A lone cysteine sits among the leucines of the binding site on endoribonuclease YoeB from Actinomycetota, the target of this nanobody. The site also takes in two aspartates on strands and a helix bearing arginine and lysine.

Target sequence: MRLVFTPRGWKDYVWWQANDRATLKRINRLIDDALRDPTTGIGKPEPLRHLLAGCWSRRIDEEHRLVYLVDGEDLIVLQARYHYEA

Starting nanobody: EVQLVESGGGVVQPGGSLRLSCAASGFPFSRWFMYWYRQAAGIERELIASIVGTAQPLYVDSVKGRFTISRDNSENTMYLQMNSLRAEDTGLYYCAAADMNDENIEFYWGQGTLVTVSS

Computed backbone of the complex, before any changes:
Amino acid sequence: MRLVFTPRGWKDYVWWQANDRATLKRINRLIDDALRDPTTGIGKPEPLRHLLAGCWSRRIDEEHRLVYLVDGEDLIVLQARYHYEA
Amino acid sequence: EVQLVESGGGVVQPGGSLRLSCAASGFPFSRWFMYWYRQAAGIERELIASIVGTAQPLYVDSVKGRFTISRDNSENTMYLQMNSLRAEDTGLYYCAAADMNDENIEFYWGQGTLVTVSS
């Protein structure tokens, strides 16, 4: 499965790289686990609703979520900072 | 410009079927979020089905097993096959789209097509 970032997803990822490398390590673990199994695993994977229906969320910490979807062979990361708006 | 035009609505008896179409233009159809929503009188617009890329379609429980969302990227058209229609399926049906690459996801809406299920 290929890893793809949207512009927002990449912007968020780079922000963690520059500002909080410990949290980036957790994000990397969440991404690796999502690549293995998008719907089960660490970070309490949940399906999203409304505007982001078709996407999944995993918990980074209390304030932040990893938001992604699967499209064919691609795992697309849409967001990795803050809480999504539904 | 982004345009969505629904068609295929009409009057049908309970237990009947309809196929709705959403013709799309002005965007790269294959990698946008695409949705069907419906709105009954006096009720908020509700999501009923969604499709994005080649991912498996998602349905709300009230339509699961009766409705099938699909798309034809060569025709830039999304469809909703509605079977075993019930009176509570009556409403205005909208297609909607959103670009997953927008930092602030914004919905584009069609005008709606009316579905009436009555004896």
């Amino acid at each position: 499965m290929r890893l793809v970032f949207t512009p927002r997803g990449w912007k968020d990822y780079v922000w963690w790289q520059a500002n909080d490398r410990a949290t980036l390590k957790r994000i990397n673990r969440l991404i690796d686990d999502a690549l293995r199994d998008p719907t089960t695993g660490i970070g309490k994977p949940e399906p999203l609703r409304h505007l982001l229906a078709g996407c999944w969320s995993r918990r980074i910490d209390e304030e932040h979520r990893l938001v992604y979807l699967v499209d064919g062979e691609d795992l697309i990361v849409l967001q990795a900072r803050y809480h999504y708006e539904a | 410009e982004v345009q969505l035009v629904e068609s295929g609505g009409g009057v049908v008896q309970p237990g009947g079927s309809l196929r709705l179409s959403c013709a799309a233009s002005g965007f790269p159809f294959s990698r946008w979020f695409m949705y069907w929503y419906r709105q009954a009188a006096g009720i908020e617009r509700e999501l009923i089905a969604s499709i994005v890329g080649t991912a498996q379609p998602l349905y709300v429980d009230s339509v699961k097993g009766r409705f099938t969302i699909s798309r034809d990227n060569s025709e830039n058209t999304m469809y909703l096959q509605m079977n075993s229609l019930r009176a509570e399926d009556t409403g205005l049906y909208y297609c909607a789209a959103a670009d997953m690459n927008d930092e602030n996801i914004e919905f584009y809406w069609g005008q709606g097509t009316l579905v009436t299920v009555s004896s």

Every verdict on binding here, like every structure, is computed rather than measured. Numbering is sequential along each chain and follows no antibody scheme. Each mutant is made from, and compared with, the best design so far, called the reference.

I105L, in the binder's CDR3, is predicted to be helpful. Leucine, like the isoleucine before it, only grazes target Leu52. Farther off, binder Thr54 gains a backbone-to-backbone hydrogen bond with target Val70 and packing against Asp71, so the benefit may come from a small shift in how the nanobody sits. This mutant becomes the reference.

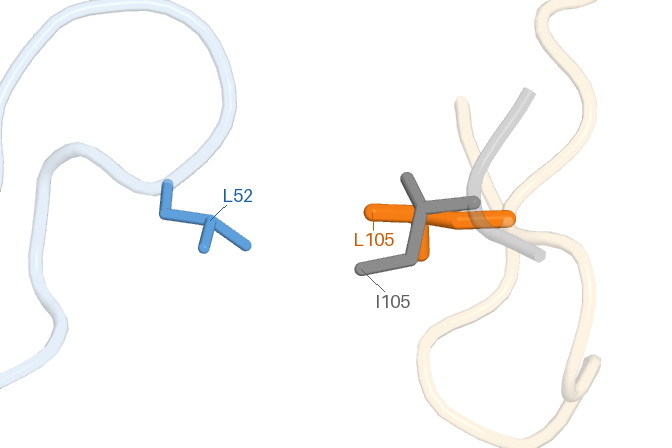
I105L beside target Leu52, with the old side chain in gray, the new one in orange and the target in blue. Dashes in these pictures mark polar contacts in a single prediction; the text goes by what most predictions agree on, which may be fewer bonds.

The CDR2 swap L58N is expected to enhance affinity. Both side chains rest against target Ala53, so the contacts do not explain the difference, though a polar amide may suit a partly exposed spot better than leucine. Asn58 is carried forward with Leu105.

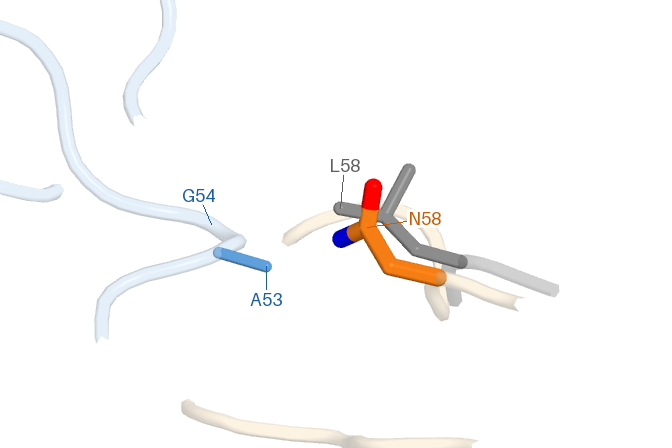
L58N with target Ala53 and Gly54.

F33I, in CDR1, brings a large predicted loss. The binder's phenylalanine lies against a hydrophobic patch formed by target Leu52, Cys55, Leu69 and Leu78. With isoleucine, the model cannot place the nanobody reliably. A shorter, branched side chain probably cannot span the patch as the ring does, and Phe33 stays.

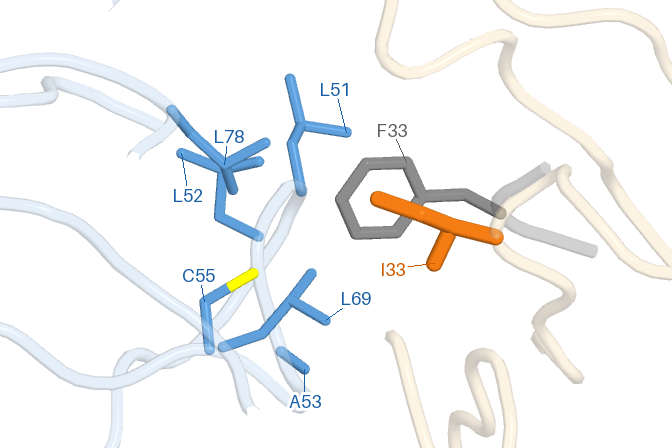
F33I among target residues including Leu52, Cys55, Leu69 and Leu78.

R31L, also in CDR1, is predicted to be very damaging. The binder's arginine forms salt bridges with target Asp71 and Asp74 while leaning on Ile76. Leucine holds no lasting contact with the target, presumably because it has neither the charge nor the reach. The swap is dropped.

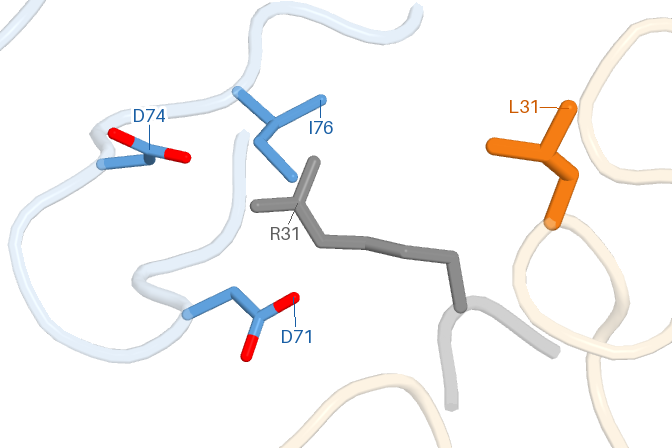
R31L with target Asp71, Asp74 and Ile76.

With S50D in CDR2, the nanobody is far less likely to bind, by the model. Serine only brushes target His50 and Ala53, yet the aspartate mutant yields no dependable arrangement of the complex. One possible reason is that a larger, charged group lacks room or access to water here. The binder keeps Ser50.

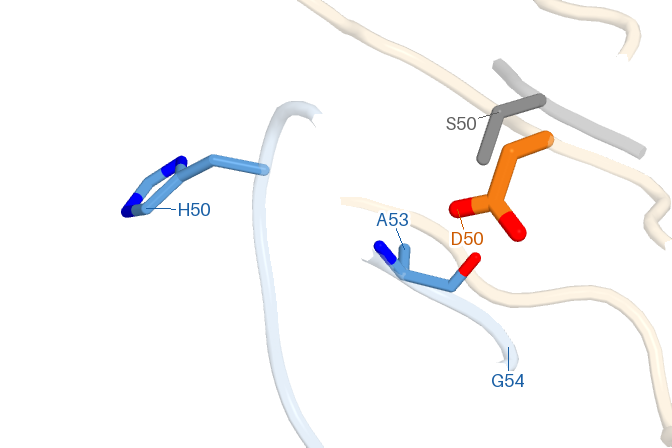
S50D near target His50, Ala53 and Gly54.

F107L, in CDR3, gives a predicted gain. Leucine preserves the ring's contact with target Leu51, and binder Leu105 now settles against target Leu52. The smaller side chain may let CDR3 fit more closely around these two leucines. The reference now carries I105L/L58N/F107L.

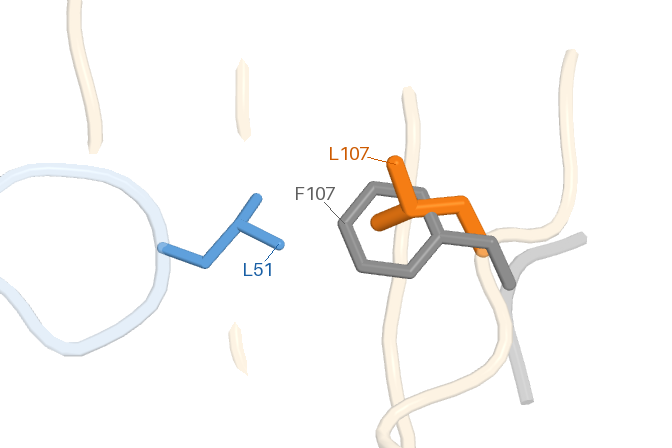
F107L beside target Leu51.

At the same position, L107Y is expected to reduce affinity sharply. Tyrosine still meets target Leu51, so the contacts alone give no reason. Since leucine outranks both aromatic residues, ring bulk may be unwelcome, and the hydroxyl may add a cost beside a nonpolar partner. Leu107 is retained.

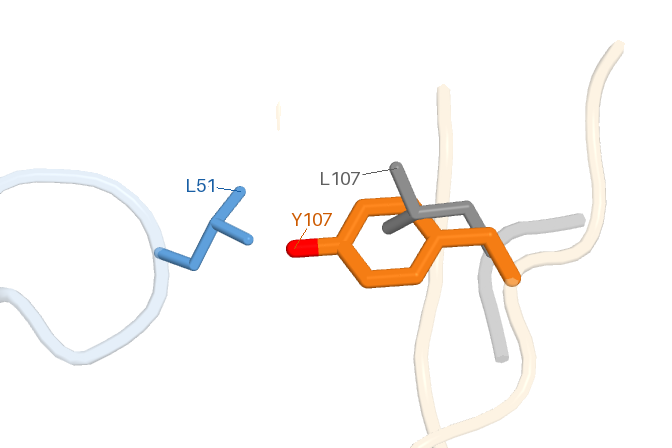
L107Y beside target Leu51.

M100I, in CDR3, is predicted to be harmless but no improvement. Methionine reaches target Leu69 and Ile76, whereas isoleucine reaches only Ile76, and binder Phe33 also loses touch with Leu69. Hydrophobic contact with Ile76 may be enough at this position. The reference keeps Met100.

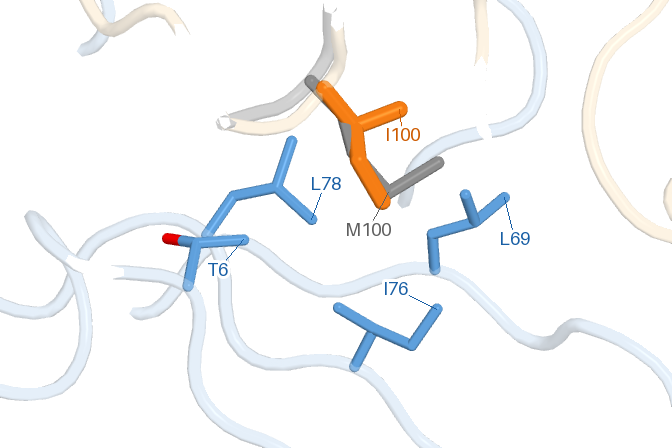
M100I with target Thr6, Leu69, Ile76 and Leu78.

The CDR1 swap Y35R produces a steep predicted loss. Like tyrosine, arginine lies against target Leu51 and hydrogen-bonds to its backbone, but binder Leu107 loses its contact with that leucine. A positive charge in this nonpolar cluster plausibly costs more than the surviving hydrogen bond can repay. The mutant is set aside.

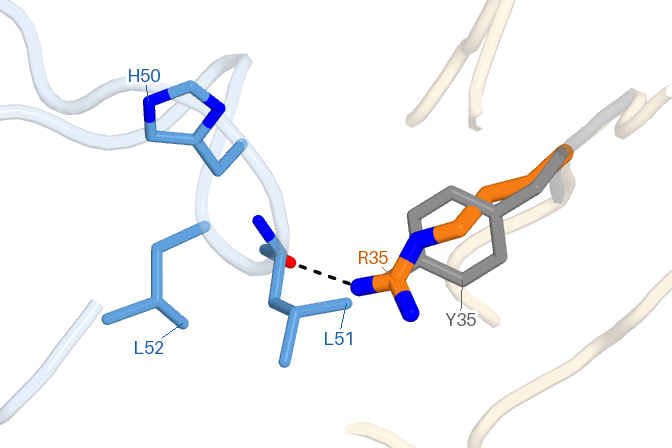
Y35R with target His50, Leu51 and Leu52.

Y35M is predicted to be harmful. Methionine keeps tyrosine's packing against target Leu51 but not the hydrogen bond to its backbone. CDR3 rearranges too: binder Leu105 trades target Leu52 for Leu51, and binder Leu107 lets go of Leu51. The missing bond and the altered packing may both contribute, and Tyr35 remains.

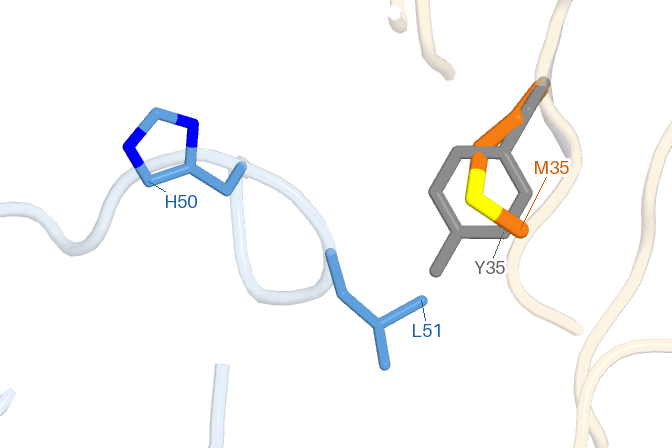
Y35M with target His50 and Leu51.

Y35L makes binding less likely, by the model. Leucine touches target Leu51 without tyrosine's hydrogen bond, and binder Leu105 takes over from Leu107 against that residue. All three replacements disturb the Leu107 contact, which suggests that tyrosine both grips the target loop and supports the neighbouring packing. The reference is unchanged.

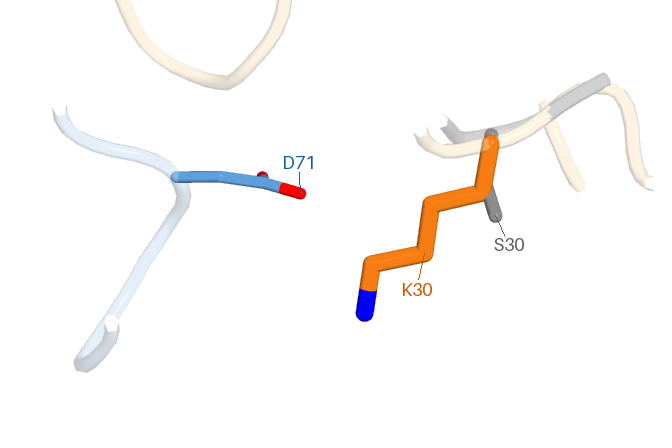
Y35L with target His50 and Leu51.

S30K, in CDR1, is predicted to be tolerated, with no real change. Serine and lysine both merely skim target Asp71, and binder Arg31 loses its packing against that aspartate while keeping the salt bridges. A positive charge near an acid seems to add little unless the two actually pair. Ser30 stays.

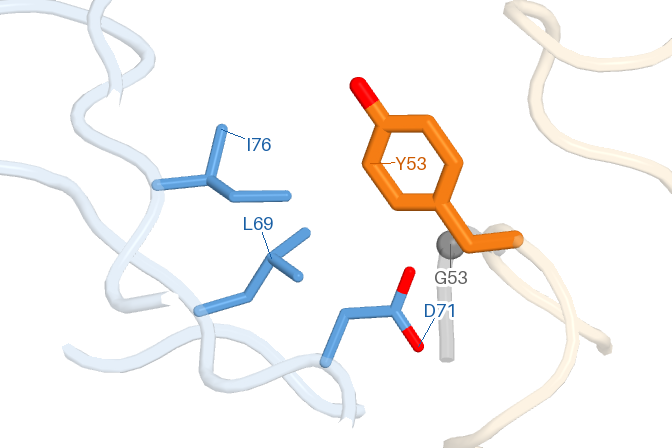
S30K near target Asp71.

For G53Y in CDR2, the predicted loss is large. The binder's glycine makes only glancing contact with target Val70 and Asp71, while tyrosine presses against Asp71 and Ile76. Binder Arg31 loses both salt bridges, probably because the ring intrudes on its space. A new hydrogen bond from binder Asn58 to the backbone of target Ala53, and new contact between binder Leu105 and target Leu51, do not appear to compensate. Gly53 is kept.

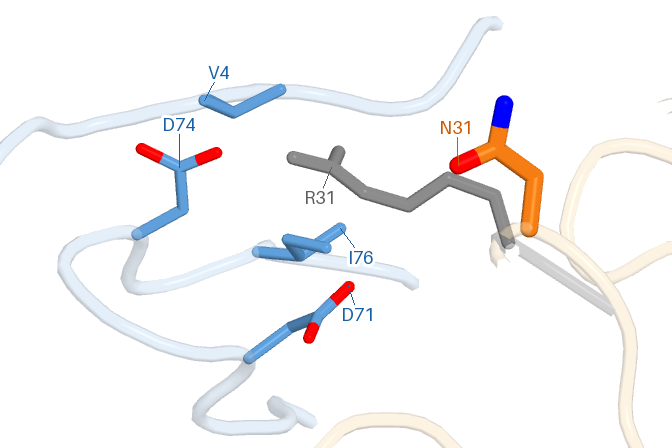
G53Y with target Leu69, Asp71 and Ile76, the old binder overlaid on the new pose.

Back in CDR1, R31N is expected to reduce affinity. Arginine engages target Asp71, Asp74 and Ile76, but the short, neutral asparagine finds no stable partner. Elsewhere, binder Phe33 parts from target Leu69, binder Val52 from target Gly54, and binder Thr54 from the backbone of target Val70. Polarity alone seems a poor substitute for charge and length, and the swap is not adopted.

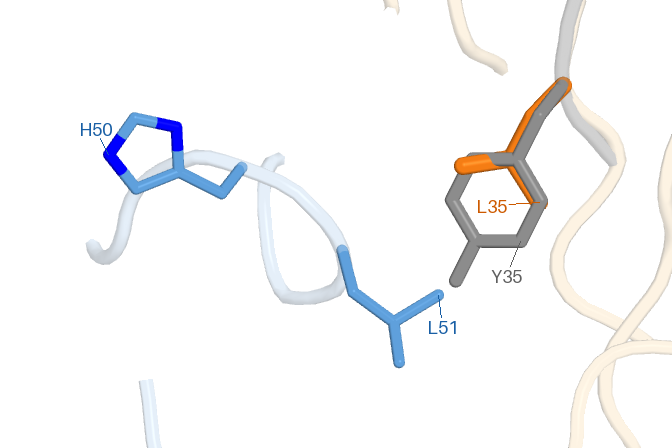
R31N with target Val4, Asp71, Asp74 and Ile76.

R31Y is predicted to be severely damaging. Tyrosine maintains contact with target Ile76 and hydrogen-bonds to Asp74, but both salt bridges are gone. Leucine, asparagine and tyrosine all fall short here, pointing to the missing positive charge as a likely common cause. Arg31 remains.

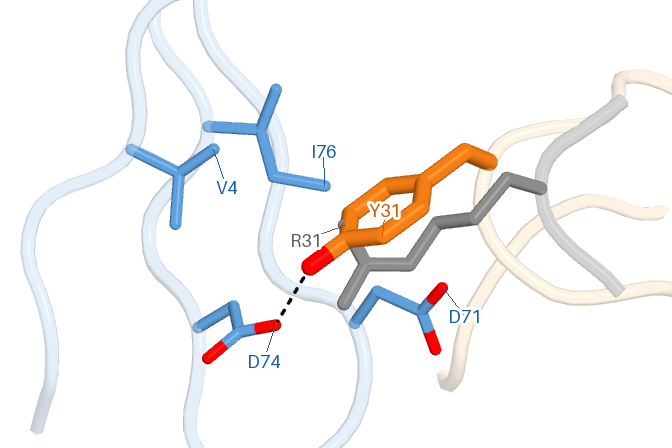
R31Y with target Val4, Asp71, Asp74 and Ile76.

V52Q, in CDR2, leads to a predicted loss. Valine fits against target Gly54 and Leu69, and glutamine retains only Leu69. Binder Thr54 exchanges its backbone bond with target Val70 for hydrogen bonds to Asp71, while binder Arg31 loses packing against target Asp71 and Ile76. The longer, polar side chain may nudge CDR2 out of position, and Val52 is kept.

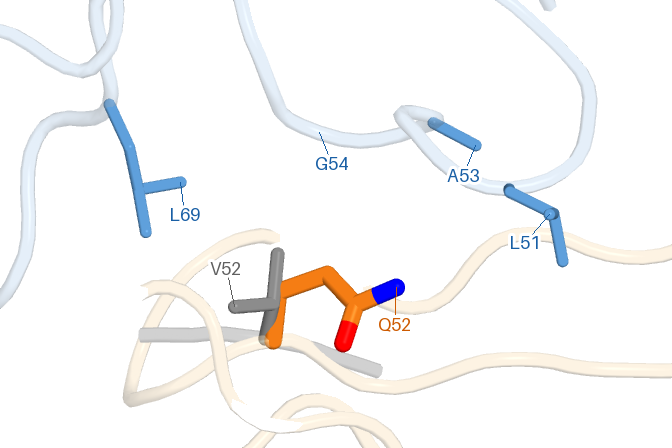
V52Q with target Leu51, Ala53, Gly54 and Leu69.

The best design overall is I105L/L58N/F107L. By the model it is far more likely to bind than the starting nanobody, and its interface is predicted with confidence.

Final sequence: EVQLVESGGGVVQPGGSLRLSCAASGFPFSRWFMYWYRQAAGIERELIASIVGTAQPNYVDSVKGRFTISRDNSENTMYLQMNSLRAEDTGLYYCAAADMNDENLELYWGQGTLVTVSS

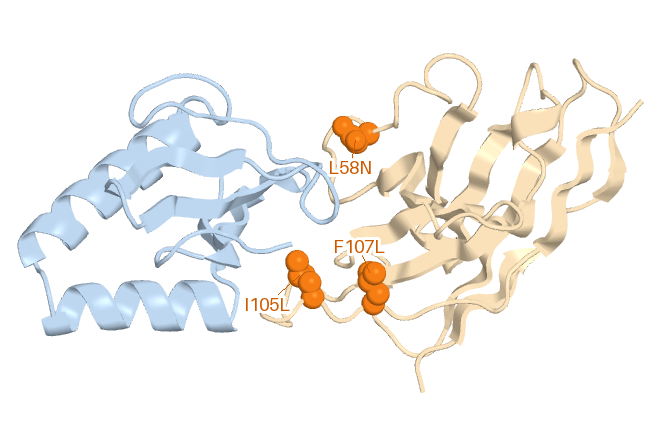
The whole final complex, with the target in pale blue, the binder in pale orange and the side chains that differ from the start as orange spheres.

Against YoeB, the predictions favor a binder anchored by three CDR1 residues. Arg31 supplies a long, positive side chain for target Asp71 and Asp74. Phe33 spreads an aromatic ring over target Cys55 and the surrounding leucines, and Tyr35 offers target Leu51 both packing and an uncharged hydrogen-bond donor.

In CDR3, they favor leucines at 105 and 107, facing target Leu52 and Leu51, and accept either methionine or isoleucine at 100. In CDR2, they favor compact Ser50, Val52 and Gly53, with asparagine at 58. The binder changes to avoid are a neutral residue at 31, a smaller branched one at 33, arginine or a purely nonpolar side chain at 35, an acid at 50, a longer polar residue at 52, and an aromatic ring at 53 or 107.